The surface that the binder came to cover lay on a fungal (Dikarya) Stress-response A/B barrel domain-containing protein, where one loop ran beside a helix and the short loop leading into it. The binder was a helical minibinder of 70 residues.

Target sequence: MTVKHIVLFQFKADARPEAIQEVCSNMVALKDNCLHPASQMPYIKSMSGGKDNSPENLQNGIQYAFVAEFESLEDRDYYVAKDPTHQSFVKNAGQIIEKAIVVDYTIGAF

Starting binder sequence: QNQQTAQELIRDLQLIIRMFFRILERFFEKVRSQGGQMTPEQRAQLRRMLRNFLKLVREYIRKIREALAQ

This is the structural model for those sequences.
């Protein structure tokens, strides 16, 4: 069952634009760079993201959104808890992130 | 504490195993869509994946046994 992993960022007020763009680029690149430790093959089904352009004025300070898809809860669990490429990304991006909101769901589960 | 450490290692191993078999399923689905014959390159890739997987599983089992012995 496909799992959606939604990550919303607000960057610190003093974050440089080029640092923000680097974090965004690196987030999208996780699709290619997160590898299973035995197979060395990618396991993230998709990763997309972009700058908020919602007109409803309900962002609560959020500026960027990313959506990952995983084929299973197990793939998502490995990604969030054990993947060293993801862990390095979190450490580096966290230096300039003011607020992060993460929401996950299995498609069709209400 | 040692039981909690062993439980965490077992959970990690289970995740790695389930992910690996899904990767194998995709690998063999691709072979089937090509007519059911692996190329020499695909055979080499499969051997590397299986060798690395066995090595990783042995390492996890060793760590689990050590955690339970404490």
């Amino acid at each position: 069952m496909t799992v959606k992993h939604i990550v919303l960022f607000q960057f610190k007020a003093d974050a440089r634009p080029e640092a923000i763009q680097e974090v965004c680029s690196n987030m999208v690149a996780l699709k290619d760079n997160c590898l299973h430790p035995a197979s060395q093959m990618p396991y993230i089904k998709s990763m997309s993201g972009g700058k908020d352009n919602s007109p409803e004025n309900l962002q609560n300070g959020i500026q960027y959104a990313f959506v990952a898809e995983f084929e299973s809860l197990e793939d998502r669990d490995y990604y969030v808890a054990k993947d060293p490429t993801h862990q390095s990304f979190v450490k580096n991006a966290g230096q300039i992130i003011e607020k992060a909101i993460v929401v996950d769901y299995t498609i069709g589960a209400f | 504490q040692n039981q909690q450490t062993a439980q965490e290692l077992i959970r990690d191993l289970q995740l790695i195993i389930r992910m690996f078999f899904r990767i194998l399923e995709r690998f063999f689905e691709k072979v089937r869509s090509q007519g059911g014959q692996m190329t020499p390159e695909q055979r080499a890739q499969l051997r590397r994946m299986l060798r690395n997987f066995l090595k990783l599983v042995r390492e996890y089992i060793r760590k689990i046994r050590e955690a339970l012995a404490q």

On the target, the site took in the loop from His36 to Tyr43, the loop residues Glu71 and Ser72, and a helix face bearing Glu74, Asp75, Tyr78 and Lys82. All structures were predicted, and effects on binding were computed from them rather than measured. Each candidate was made from, and compared with, the working design, meaning the best one so far. At first this was the starting binder, which the prediction could not place reliably on the target.

## Candidate 1

Mutating the binder's Leu56 to Asn, in helix 2, was predicted to be harmful. Neither version had a dependable placement, so contacts could not explain the result.

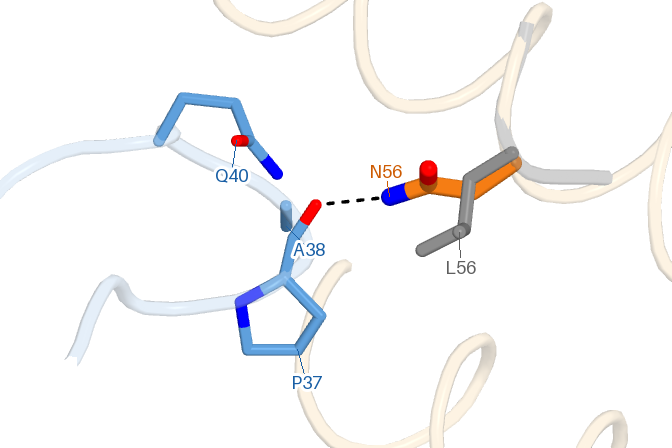
Leu56 to Asn, with the old binder laid onto the new pose, the old side chain gray, the new one orange, and target Pro37, Ala38 and Gln40 blue. Only one of the repeated predictions is pictured each time, with dashes for its possible hydrogen bonds; only those that persist from model to model count as bonds in the text.

## Candidate 2

Ile16 to Arg, in binder helix 1, came out behind in the prediction. A hydrophobic side chain became a charged one, but with the pose still unsettled, the cause was unclear.

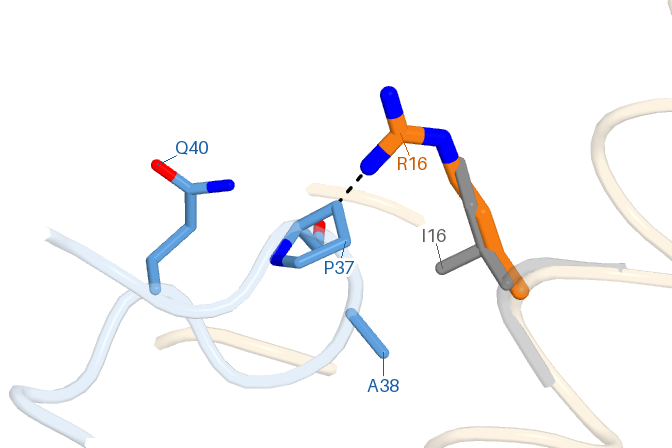
Ile16 to Arg, with the old binder laid onto the new pose, and target Pro37, Ala38 and Gln40.

## Candidate 3

Asn52 to Met, in helix 2, was predicted to be harmless but no help. Trading an amide for a nonpolar chain left the placement uncertain, and the starting sequence stayed.

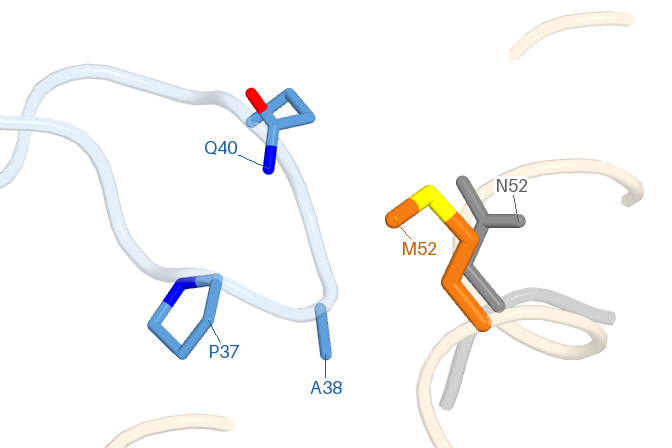
Asn52 to Met, with target Pro37, Ala38 and Gln40.

## Candidate 4

Arg22 to His and Arg26 to Gln in helix 1, together with Asn52 to His and Leu56 to Trp in helix 2, came out behind in the prediction. The set removed positive charge and added bulk, but there was no trustworthy pose to interpret and no way to single out a mutation.

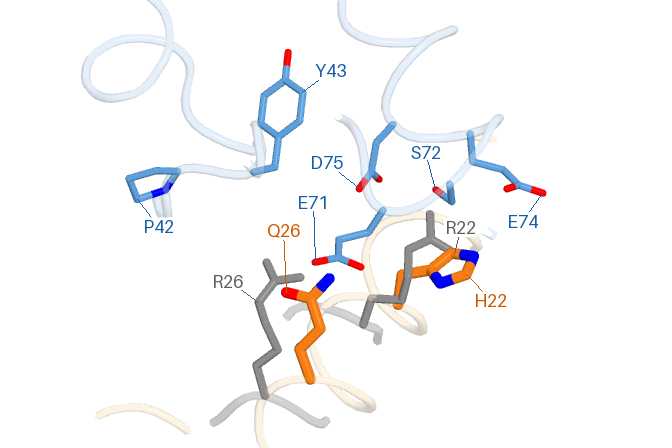
Arg22 to His and Arg26 to Gln, with target Pro42, Tyr43, Glu71, Ser72, Glu74 and Asp75.

## Candidate 5

Leu15 to Met, in helix 1, came out ahead in the prediction and entered the working design. The binder now took a defined position, with Met15 resting against the target's Asp77 and Tyr78. Methionine is unbranched and more flexible than leucine, which may have let it settle against the tyrosine ring.

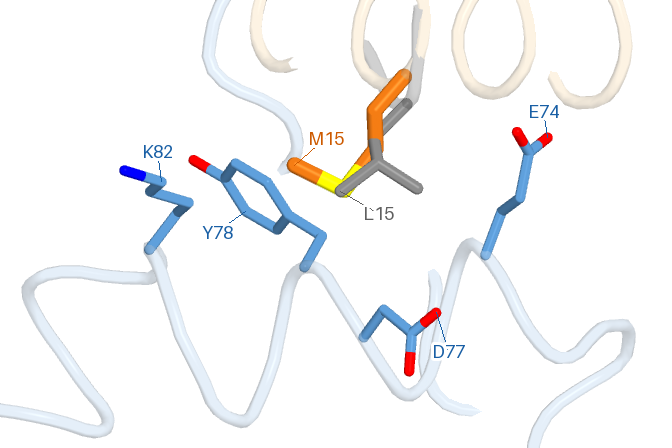
Leu15 to Met, with target Glu74, Asp77, Tyr78 and Lys82.

## Candidate 6

Phe53 to Trp, in helix 2, was predicted to be harmful. Phenylalanine had lain against the target's Ala38, whereas the tryptophan version could not be placed with confidence. The larger ring system may have crowded the target loop.

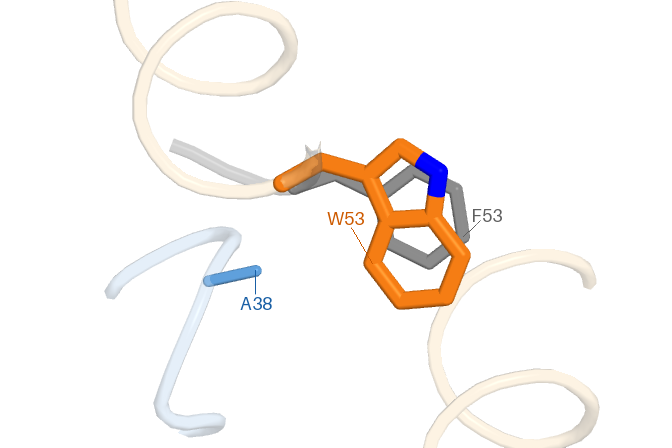
Phe53 to Trp, with target Ala38.

## Candidate 7

With Leu56 to Gln, the binder came out behind in the prediction. Leucine had touched the target's Pro37 and Ala38, and with glutamine the pose became uncertain. Like asparagine earlier, this polar amide was probably a poor partner for those nonpolar residues.

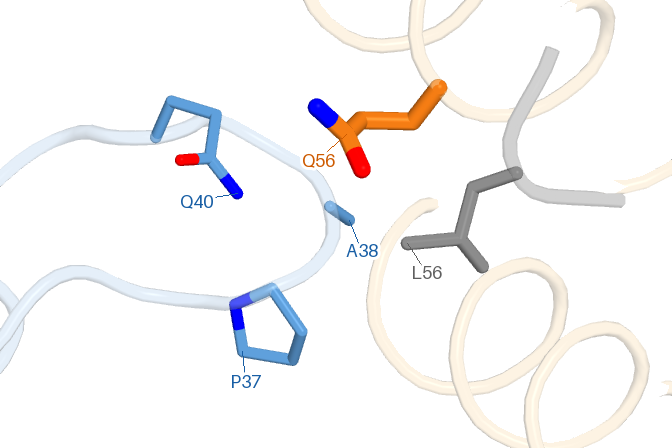
Leu56 to Gln, with target Pro37, Ala38 and Gln40.

## Candidate 8

Met19 to Arg, in helix 1, was predicted to be very harmful. Methionine had nestled among the target's His36, Tyr43, Asp75 and Tyr78, spanning loop and helix, while arginine left no reliable pose. Burying a charge among those rings probably cost more than pairing with Asp75 could repay.

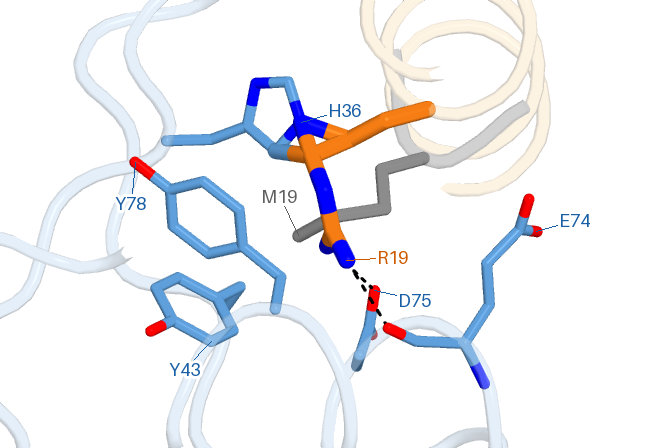
Met19 to Arg, with target His36, Tyr43, Glu74, Asp75 and Tyr78.

## Candidate 9

Phe20 to Ala, in helix 1, came out far behind in the prediction. The ring had covered His36, Ala38 and Ser39 of the target loop, and without it the binder lost its defined position. A methyl group presumably could not replace so broad a surface.

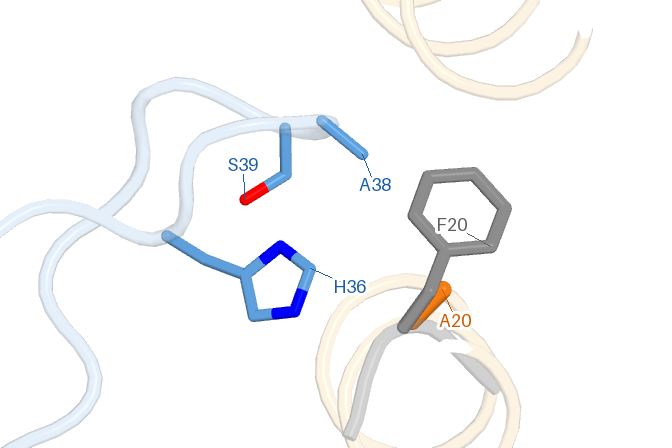
Phe20 to Ala, with target His36, Ala38 and Ser39.

## Candidate 10

Phe53 to Leu was predicted to be very helpful, and it joined Met15 in the working design. Both side chains met the target's Ala38, so the contacts alone did not explain the gain. Given the tryptophan result, a smaller hydrophobic residue may have let helix 2 sit more comfortably against the loop.

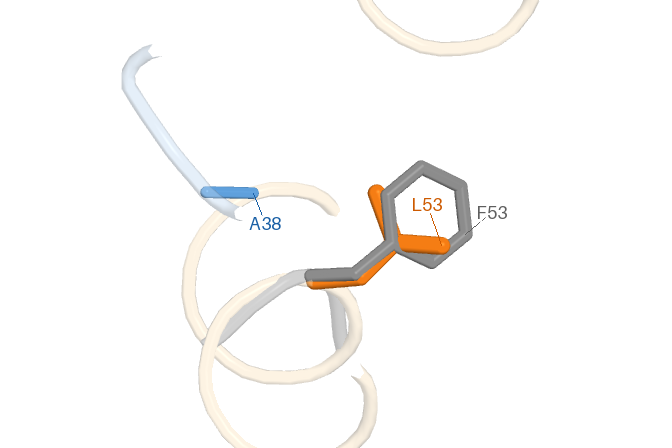
Phe53 to Leu, with target Ala38.

## Candidate 11

Combining Ile16 to Thr, Phe20 to Tyr, Ile23 to Val and Leu53 to Tyr put the candidate far behind in the prediction. The original residues had all touched the target loop, with Ile23 against its His36, Ser39 and Met41. Afterwards no placement was convincing. Added hydroxyl groups and altered sizes may have spoiled the fit, though no single mutation could be blamed.

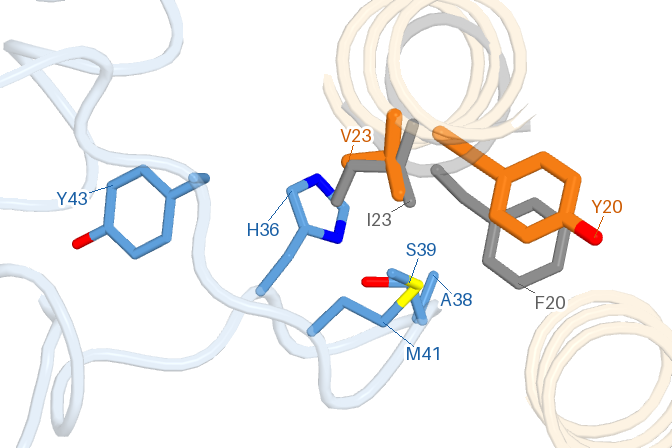
Ile23 to Val and Phe20 to Tyr, with target His36, Ala38, Ser39, Met41 and Tyr43.

## Candidate 12

Ile16 to Leu came out about level in the prediction and was not adopted. Like isoleucine, leucine lay against the target's Pro37 and Tyr78 and made a backbone hydrogen bond to His36. Elsewhere, the binder's Phe20 lost its backbone hydrogen bond to target His36, and Leu56 its contact with target Pro37, at no evident net cost.

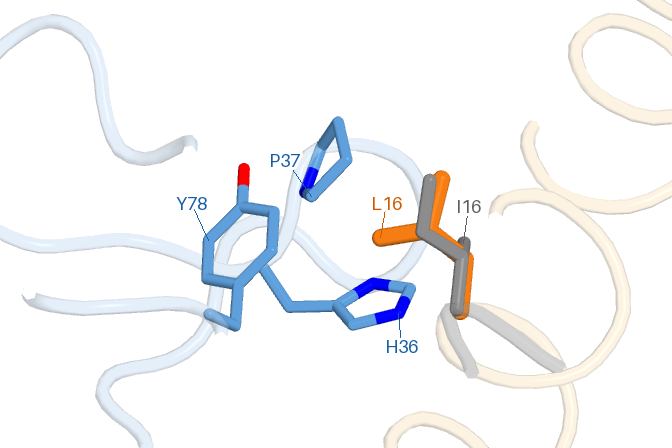
Ile16 to Leu, with target His36, Pro37 and Tyr78.

## Candidate 13

Met19 to Phe was predicted to be very harmful. Methionine's packing among the target's His36, Tyr43, Asp75 and Tyr78 gave way to an uncertain pose. With arginine also disfavored, this niche seemed to need a side chain that was slim and flexible as well as nonpolar.

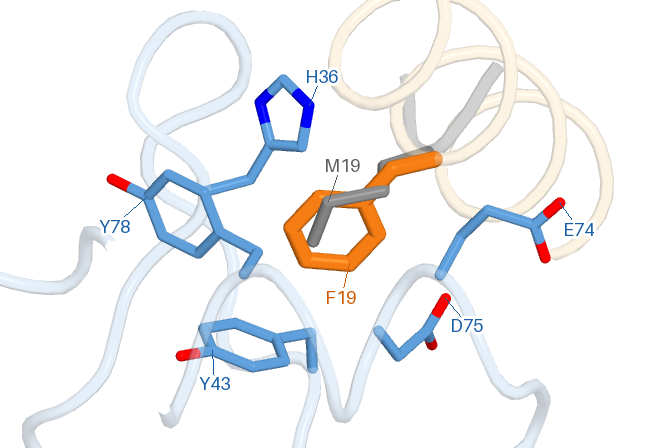
Met19 to Phe, with target His36, Tyr43, Glu74, Asp75 and Tyr78.

## Candidate 14

Arg22 to Tyr came out far behind in the prediction. Arginine had formed salt bridges with the target's Glu74 and Asp75 and a hydrogen bond to Ser72, whereas tyrosine merely leaned on Ser72. The binder's Phe20 also lost its backbone hydrogen bond. New packing of Met15 against target Asp77 and Met19 against target Glu74 apparently could not offset the missing charge pairing.

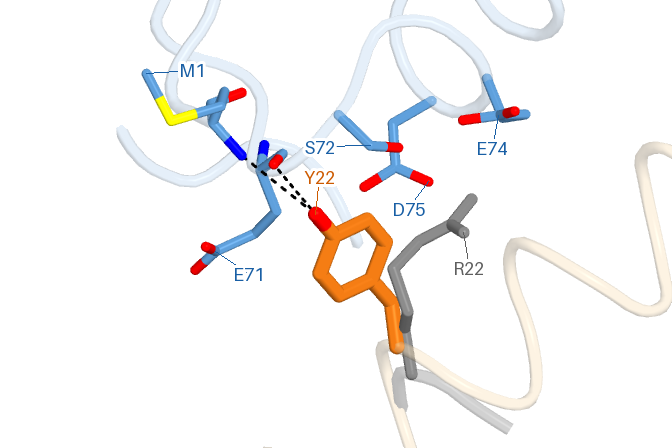
Arg22 to Tyr, with target Met1, Glu71, Ser72, Glu74 and Asp75.

## Candidate 15

Together, Asp12 to Met, Met15 to His, Ile23 to Phe and Asn52 to Leu were predicted to be very harmful, and the pose became unreliable. Asp12 had formed a salt bridge with target Lys82, and Asn52 a hydrogen bond to the backbone of target Ala38. Nonpolar side chains can do neither, but disturbed packing at binder positions 15 and 23 could equally have been responsible.

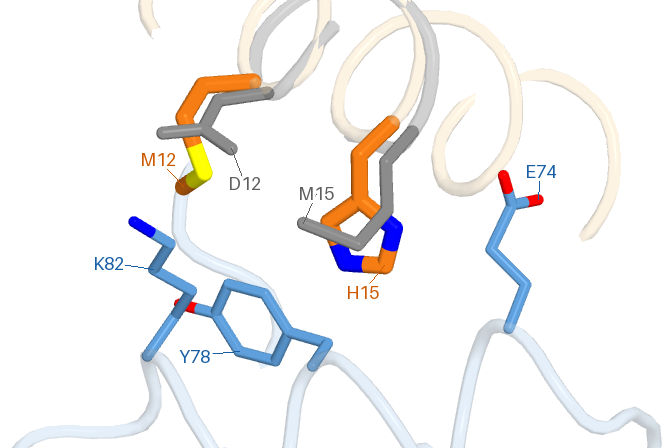
Met15 to His and Asp12 to Met, with the variant laid onto the earlier design's pose, and target Glu74, Tyr78 and Lys82.

## Candidate 16

Leu53 to Gln left the candidate far behind in the prediction. Glutamine still reached the target's Ala38. The binder's Phe20 lost its backbone hydrogen bond, but that had been tolerated in candidate 12. A likelier cause was the cost of pressing a polar amide against a methyl group, suggesting that position 53 needed hydrophobicity as well as moderate size.

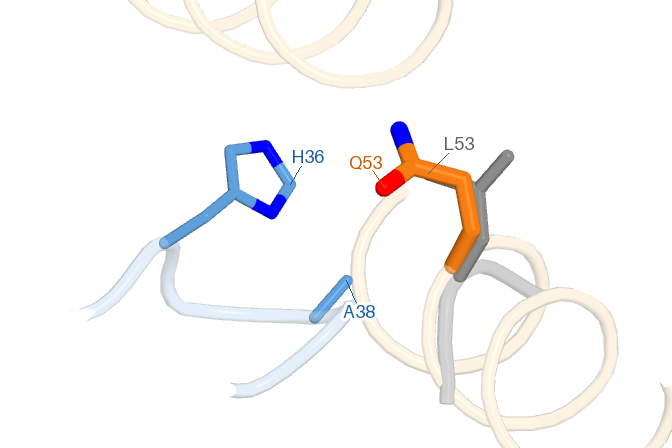
Leu53 to Gln, with target His36 and Ala38.

## Candidate 17

Ile16 to Phe was predicted to be very harmful. Phenylalanine kept the same contacts with the target's His36, Pro37 and Tyr78, while the binder's Leu56 left target Pro37 and its Gln45 met target Met41. These shifts did not clearly explain the loss, though the ring may have been too bulky for a space that suited isoleucine and leucine.

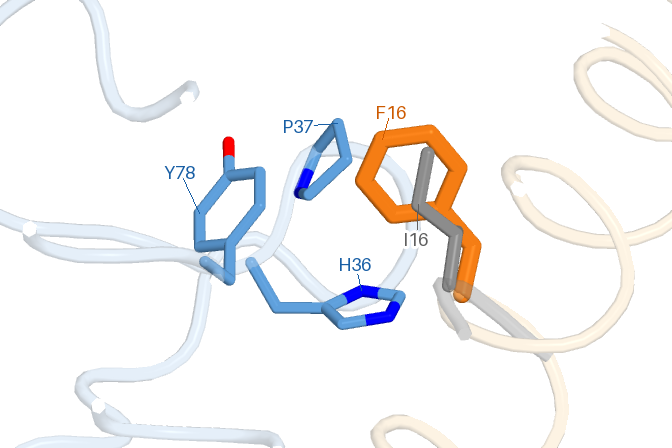
Ile16 to Phe, with target His36, Pro37 and Tyr78.

## Candidate 18

A candidate carrying Met15 to Ser, Arg18 to Ala, Arg22 to Lys and Arg26 to Lys came out far behind in the prediction, with no settled placement. Met15 had rested on target Glu74 and Tyr78. Arg18 had paired with target Glu74, Arg22 with Glu74 and Asp75, and Arg26 with Glu71. Lost packing and charge may both have mattered, so this did not show whether lysine alone could stand in for arginine.

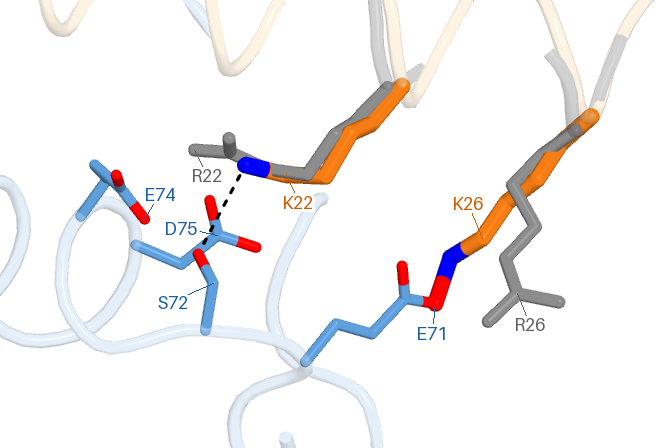
Arg22 to Lys and Arg26 to Lys, with target Glu71, Ser72, Glu74 and Asp75.

## Candidate 19

Ile16 to Leu, Ile23 to Ala and Glu25 to Arg in helix 1, with Ile61 to Met in helix 2, came out ahead in the prediction, and all were kept. Leu16 preserved isoleucine's contacts. Ala23 gave up target His36 and Ser39 but still touched Met41, which the binder's Phe27 now reached too. Glu25 had lacked a consistent partner, whereas Arg25 formed a salt bridge with target Glu71. Position 61 made no lasting target contact in either form. Reversing a charge beside an acidic patch plausibly helped, but the gain could be credited only to the set.

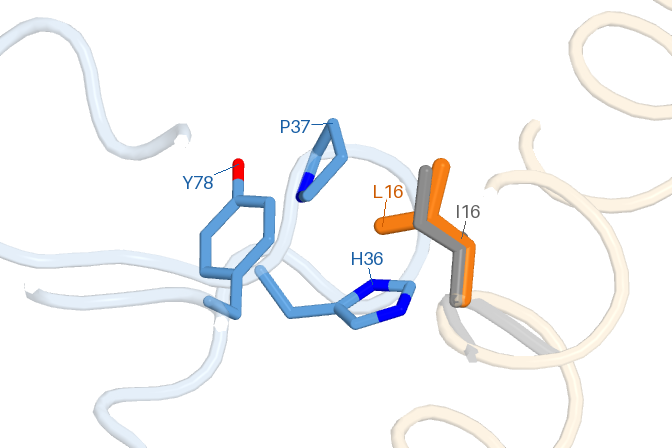
Ile16 to Leu, with target His36, Pro37 and Tyr78.

## The final design

Candidate 19 was the best overall and came out far ahead of the start in the prediction, with a confidently modelled interface. It differed from the start by Met15, Leu16, Ala23, Arg25, Leu53 and Met61.

Final binder sequence: QNQQTAQELIRDLQMLIRMFFRALRRFFEKVRSQGGQMTPEQRAQLRRMLRNLLKLVREYMRKIREALAQ

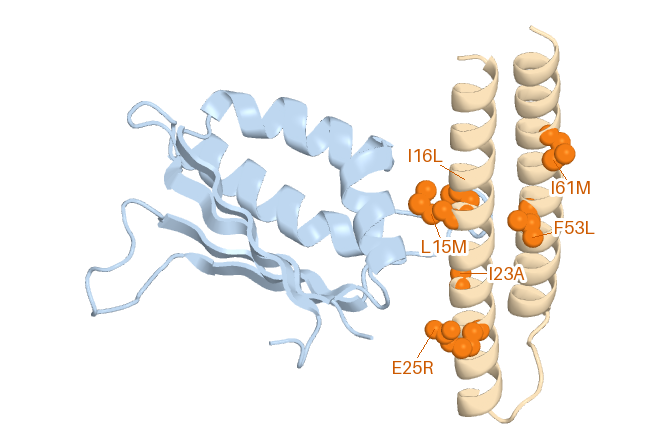
The whole final complex, with the target pale blue, the binder pale orange and the side chains that differ from the start as orange spheres.

## What the target wanted

The predictions favored a hydrophobic center on binder helix 1. This meant flexible methionines at 15 and 19 against target Tyr78, isoleucine or leucine at 16 beside target Pro37, and phenylalanine at 20 across the target loop. On helix 2 they favored leucine at 53 against target Ala38, whose backbone accepted a hydrogen bond from binder Asn52.

Around that center, the favored design matched the target's charges. Arginines at 18, 22, 25 and 26 faced the target's Glu71, Glu74 and Asp75, and Asp12 faced its Lys82. Of these charged residues, only Arg22 was tested alone.

The predictions argued against aromatic rings at binder positions 16, 19, 22 and 53, arginine at 16 or 19, polar amides at 53 or 56, and trimming Phe20 to alanine.